# Minibinder edits against an RPAP2 homolog

The target is the putative RNA polymerase II subunit B1 CTD phosphatase RPAP2 homolog from the melanogaster group.

Target sequence: MTTEKGEQLRQQLIAAVVKKRAAIARAHEIVVRLLEPGIPEPEFLSLLCEIGPPNYSDIVDEREINKLCGYPLCSTVLENVPKQKYSISASKNKVYDITERKKFCSGYCFKASEYIKSQVPTSPLWLRDRETRPSFQLLPRNT

Starting binder: GKKSSDEDEEEMEWLMEQFQQLMEQIKEFMKEEGSGKPSKKDRKKLMALMQMLDALMDMLLEGFEEIFA

Predicted starting complex, target first:
């Protein structure tokens, strides 16, 4: 008889929908939290497993709008951000696409941000609790 | 009309059955949690199943919105 099986499947689907909506809402909360300067490194790393690459891109973009360096661990204010997409180096005879680079205060922050973004899981947010938590690595600073 | 409603109900039932089948396949992969690390091929297959399940759920939600909106 399919009626009892159909009701169990419907309940399973409803539970999955609720879980997915909660995971999406949680990811948005994390985006908002990572717009603030001064987040501790352990807290930043603990949040990365609950977001996806599009959420990370949103963090970088929204930080630029608020004139903060796009790298979430950086508190530097962006000043004199160029509006153009390209930069010309007369000394090197090259044209550079700076669309993404201009969102960061330094070359290090740009590279560090891309490095950690590449480690953000791509699996659906609502299924992350079924996966082993990755070990995130931060880009070392040169001193 | 009625034709559109009946076809939508049949499609939704088929999609819900596919959802259950994908959930079962994912559950089978998770049964190996204590036997060791899954292979690189197995991890890729699990990711594909999870992505298919997520896409299927979006189709189910879109169908519900079309019927009850």
């Amino acid at each position: 008889m399919t009626t009892e099986k159909g009701e169990q499947l419907r309940q399973q689907l409803i539970a999955a929908v609720v879980k997915k909506r909660a995971a999406i809402a949680r990811a948005h909360e994390i985006v908002v939290r990572l717009l603030e300067p001064g987040i501790p490194e352990p807290e930043f790393l603990s949040l990365l497993c609950e977001i996806g690459p599009p959420n990370y891109s949103d963090i970088v973009d929204e930080r630029e709008i608020n004139k903060l360096c796009g790298y979430p661990l950086c508190s530097t204010v962006l000043e004199n951000v160029p509006k153009q997409k390209y930069s010309i180096s007369a000394s090197k005879n090259k044209v550079y696409d700076i669309t993404e680079r201009k969102k960061f205060c330094s070359g290090y922050c740009f590279k560090a941000s891309e490095y950690i973004k590449s480690q953000v899981p791509t699996s659906p947010l609502w299924l992350r609790d079924r996966e082993t938590r990755p070990s995130f690595q931060l880009l070392p600073r040169n001193t | 009309g009625k034709k559109s409603s009946d076809e939508d109900e049949e499609e939704m039932e088929w999609l819900m059955e596919q959802f259950q089948q994908l959930m079962e396949q994912i559950k089978e992969f998770m049964k190996e949690e204590g036997s060791g690390k899954p292979s690189k091929k197995d991890r890729k297959k699990l990711m594909a199943l999870m992505q298919m399940l997520d896409a299927l759920m979006d189709m189910l939600l879109e169908g519900f919105e079309e019927i009850f909106a």

All structures and outcomes here are computed predictions, and none has been checked by experiment.

## The target's L13 helix and P124 loop

Design 1 makes the binder edits F19->Y/Q51->K. F19 rests on target Q12, L13 and A16, while Q51 grazes target T122 and P124. The pair is predicted to diminish binding sharply. No reliable pose emerges, and either the added hydroxyl or the new charge could be responsible.

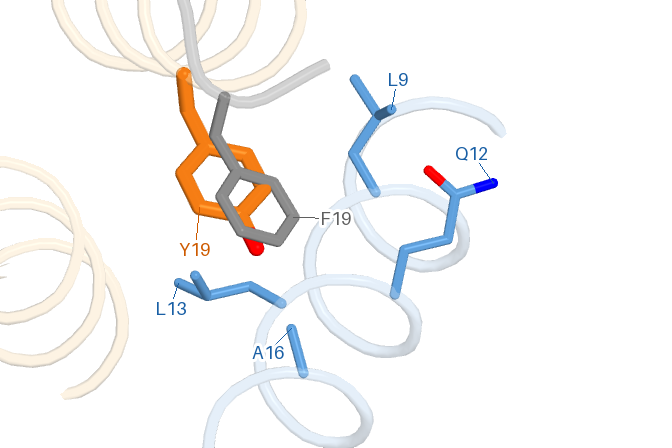
F19->Y beside target L9, Q12, L13 and A16, with the old side chain gray, the new one orange and target residues blue. Throughout, dashed lines are the polar contacts of just the one model drawn; the discussion ignores those that don't recur across predictions.

Design 2 tries F19->L/D54->R, again replacing the ring against target L13. D54 forms a salt bridge with target K20, hydrogen-bonds to W126 and touches P124. These edits are expected to hurt badly. The model cannot place the binder confidently; arginine may repel target K20, though the lost ring could also matter.

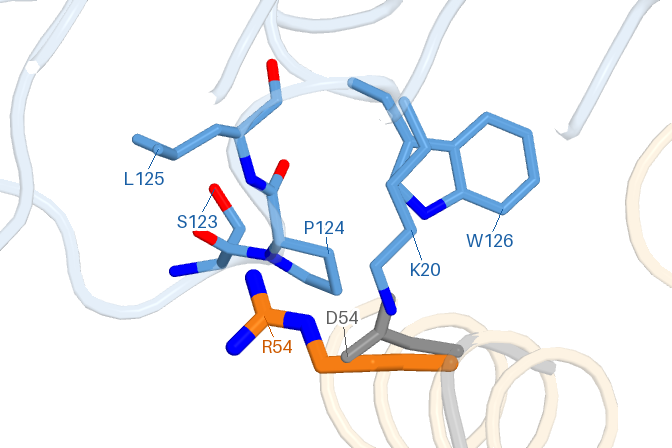
D54->R laid onto the earlier pose, near target K20, P124 and W126.

In design 3, Q20->L/M50->F, the old glutamine touches target L9 and the methionine lies against target P124, L127 and E131. Predicted binding diminishes. Binder L20 adds target Q12 as F19 loses it, and F50 keeps methionine's partners. These contacts do not explain the drop.

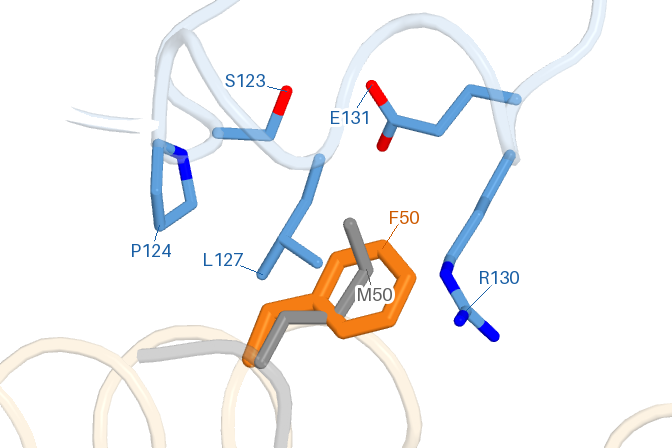
M50->F among target P124, L127 and E131.

Design 4 isolates Q51->K, at the fringe of target T122 and P124. It is expected to hurt. The pose is uncertain, but lysine seems ill suited to this loop and may account for part of design 1's loss.

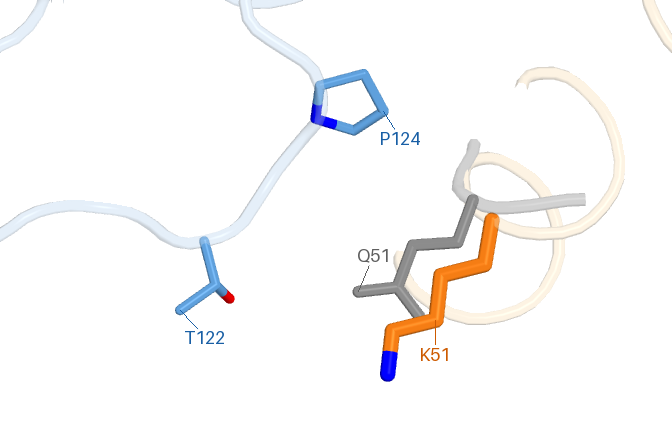
Q51->K laid onto the earlier pose, beside target T122 and P124.

## The target's N-terminal end and nearby helix face

Design 5 carries E13->Y/M16->L. E13 has no stable partner, and M16 sits on target L9, R10 and L13. Together the edits are predicted to boost binding, making this the running best. Y13 covers target M1 and G6 and hydrogen-bonds to R10, while L16 retains target L9 and L13. The ring plausibly extends the interface, though the edits share the credit.

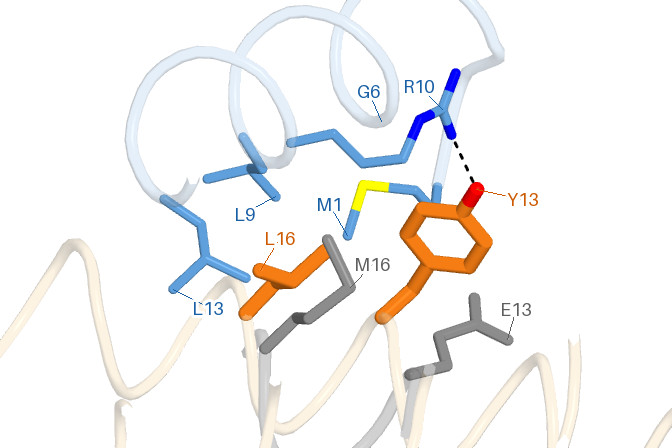
E13->Y and M16->L with target M1, G6, L9, R10 and L13.

Design 6 applies F19->Y/M57->W. F19 now touches target L13 and A16, and M57 nestles among target A16, V17, K20 and W126. A large loss of binding is predicted. No dependable pose results. Tryptophan may overfill its site, but F19->Y has yet to appear alone.

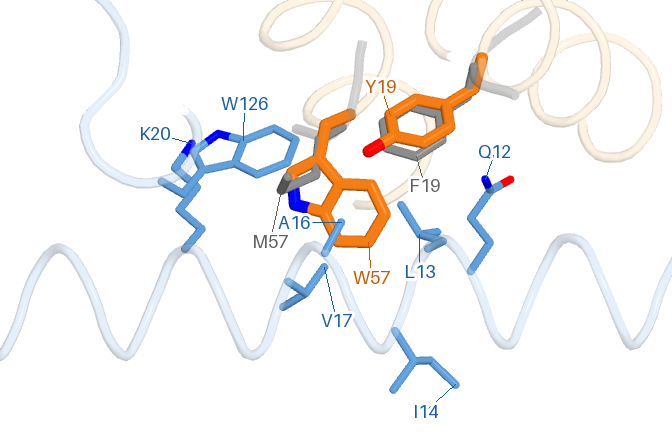
M57->W and F19->Y laid onto the earlier pose, near target L13, A16, V17, K20 and W126.

Design 7, Y13->H, replaces the ring that contacts target M1, G6 and R10. This is expected to hurt. Histidine only brushes target G6 and L9 and loses the hydrogen bond, suggesting that tyrosine's longer reach matters.

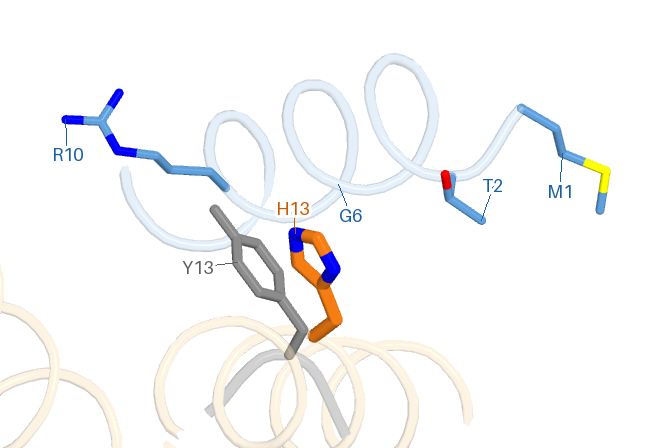
Y13->H near target M1, G6 and R10.

## Around target P124

Design 8 makes M50->I, where methionine spans target S123, P124, L127 and E131. The edit is predicted to diminish binding greatly. With no trustworthy pose, the reason is an inference: a shorter, beta-branched side chain may not follow this surface as flexible methionine does.

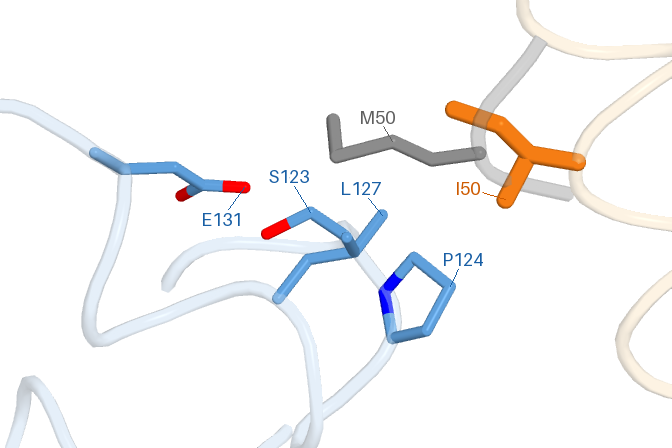
M50->I beside target S123, P124, L127 and E131.

In design 9, Q51->H, the original glutamine again only skims target T122 and P124. The change is expected to help, and it joins the running best. H51 hydrogen-bonds to the backbone of target T122 and leans on P124. A compact polar ring seems to fit here better than a long, charged lysine.

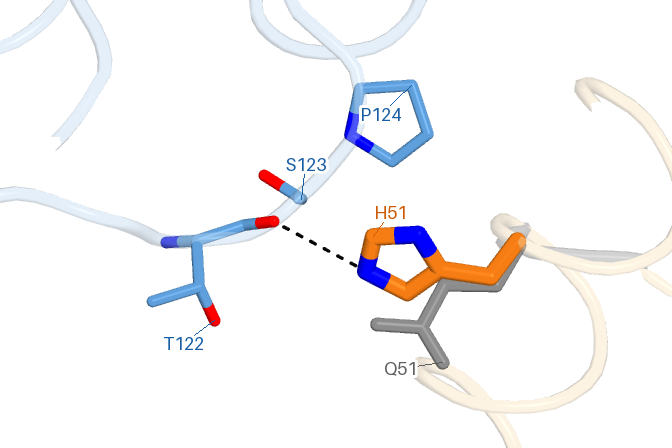
Q51->H with target T122, S123 and P124.

Design 10 combines L16->T/M50->V. L16 lies on target L9 and L13, and M50 on the patch around target P124 and L127. Predicted binding diminishes steeply. The binder has no convincing placement. Valine echoes the beta-branching of design 8, although threonine also gives up nonpolar surface.

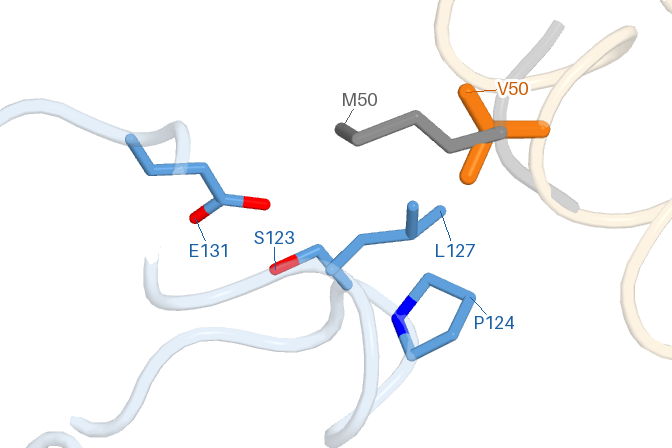
M50->V beside target S123, P124, L127 and E131.

Design 11 is M30->F/H51->Y/D58->L. M30 touches target R130, H51 holds target T122 and P124, and D58 pairs with target K20. The set is expected to hurt severely. The pose shifts: F30 moves onto target T122, S123, P124 and E131, and binder E24 pairs with target R130, but Y51 and L58 have no lasting contacts. The gains apparently cannot replace the lost polar anchors.

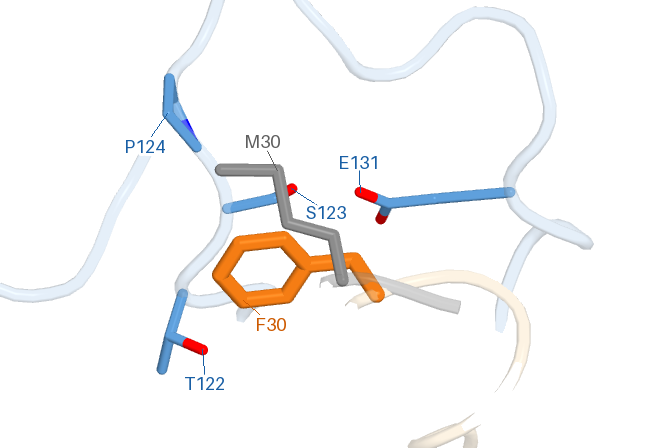
M30->F near target T122, S123, P124 and E131, with the old binder laid onto the new pose.

## The edges of the interface

Design 12 makes K31->E/L61->E. K31 has no regular target contact, and L61 rests on target V17. The pair is predicted to diminish binding. E31 stays unengaged, while E61 keeps target V17 and adds a salt bridge to R21. Binder Y13 loses target G6 and binder Q20 loses target Q12, but the contacts give no clear cause.

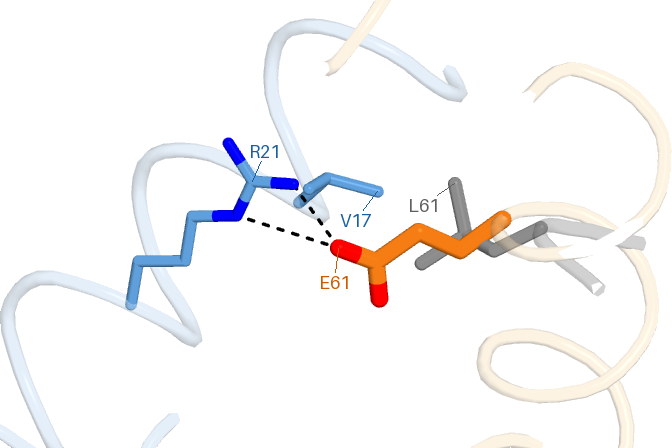
L61->E with target V17 and R21.

In design 13, Y13->Q/E17->H, the tyrosine lies on target G6 and the glutamate grazes target M1 and L9. The edits are expected to hurt a great deal. Q13 finds no steady partner, and H17 just brushes target L9. As in design 7, removing the large ring probably costs packing, though the second edit may contribute.

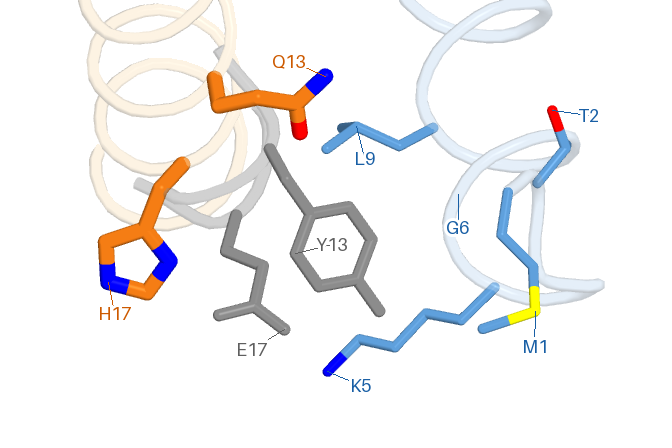
Y13->Q and E17->H near target M1, K5, G6 and L9.

Design 14, I67->L, alters a residue touching target L13. Predicted binding is essentially unchanged, and the edit is not kept. L67 makes no persistent contact, so this position appears peripheral.

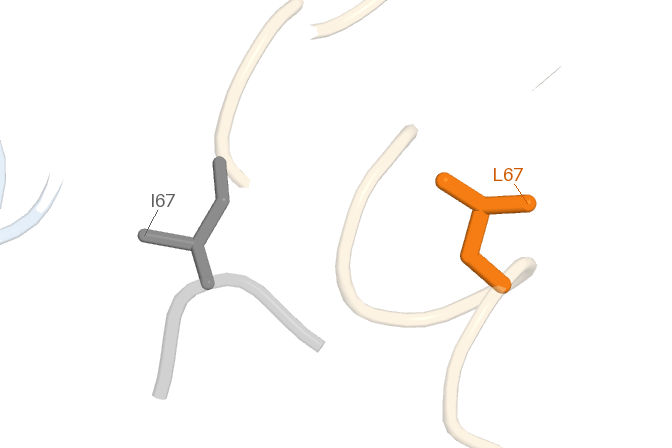
I67->L with the old binder laid onto the new pose and no target residue close enough to draw.

## The target's L13 to R21 face and R130

Design 15 brings M57->L/L60->Y/L61->E. M57 sits among target A16, V17, K20 and W126, L60 touches target L13, and L61 touches target V17. The combination is predicted to boost binding and becomes the running best. L57 keeps methionine's partners and adds target L13, Y60 spans target L13 and V17, and E61 again pairs with target R21. Binder Y13 loses target G6, which binder L16 picks up. Fuller cover of the nonpolar face may explain the gain, but no edit is isolated, and L61->E also featured in design 12's loss.

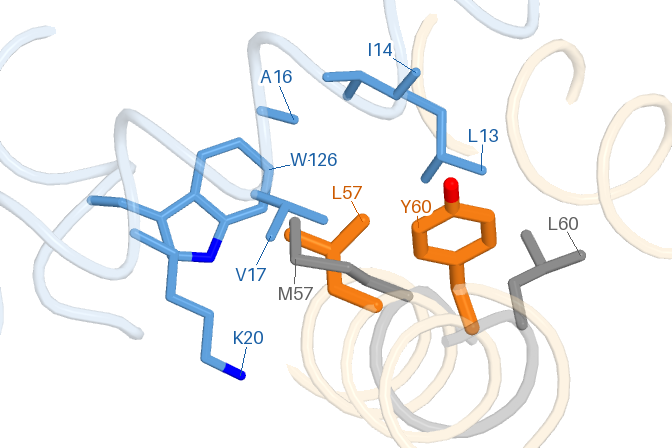
M57->L and L60->Y against target L13, A16, V17, K20 and W126.

Design 16 tries M30->S/L57->N/Y60->L. M30 contacts target R130, while L57 and Y60 cover target L13 and V17, with L57 also reaching W126. This is expected to hurt heavily. No credible pose forms. Polar asparagine in a largely nonpolar site is a plausible cause, alongside the bulk removed at the other positions.

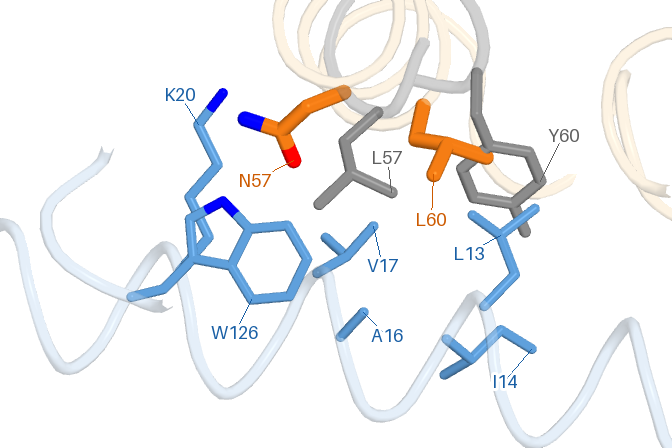
L57->N and Y60->L laid onto the earlier pose, near target L13, V17, K20 and W126.

Design 17 makes Q20->S/G34->R. Binder Q20 touches target L9, and G34 has no stable partner. Binding is expected to stay about level, so the running best stands. S20 keeps target L9, R34 hydrogen-bonds to the backbone of target R130, and binder R43 pairs with target E131. These outlying polar contacts may be too exposed to add much.

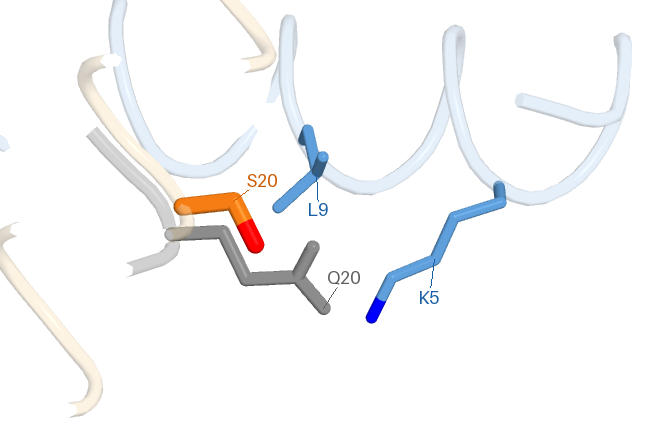
Q20->S beside target K5 and L9.

## What the target wants

The overall best is design 15, carrying E13->Y/M16->L/Q51->H/M57->L/L60->Y/L61->E. It has a confidently modelled interface and is predicted to bind far better than the start.

Final binder: GKKSSDEDEEEMYWLLEQFQQLMEQIKEFMKEEGSGKPSKKDRKKLMALMHMLDALLDMYEEGFEEIFA

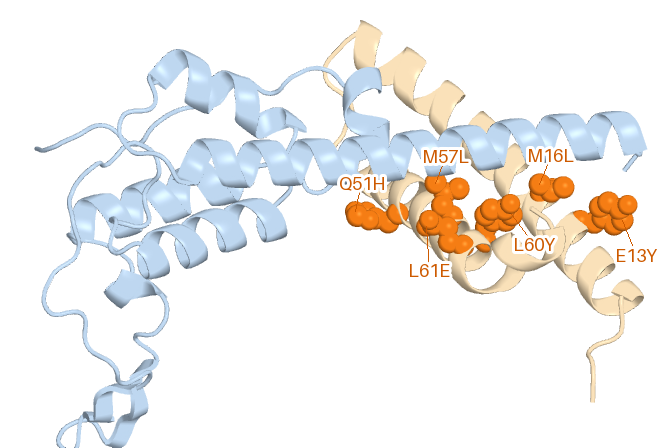
The final complex, with the target pale blue, the binder pale orange and side chains that differ from the start as orange spheres.

The predictions favor nonpolar cover of target L9, L13, A16 and V17, supplied by binder L16, F19, L57 and Y60. Around target P124 and L127, they favor flexible methionine at binder position 50 and histidine at 51 to reach the T122 backbone. Acidic binder residues complement the target's basic side chains: D54 and D58 meet K20, while E61 and E65 meet R21. Binder D54 also hydrogen-bonds to target W126. Tyrosine is favored at binder position 13, although it shows no steady contact in the final model.

The clearest binder edits to avoid, each predicted to hurt on its own, are isoleucine at 50, lysine at 51 and histidine at 13. Replacing F19, removing the acids at 54 or 58, and placing tryptophan or asparagine at 57 also look unfavorable, though that evidence comes only from combined edits.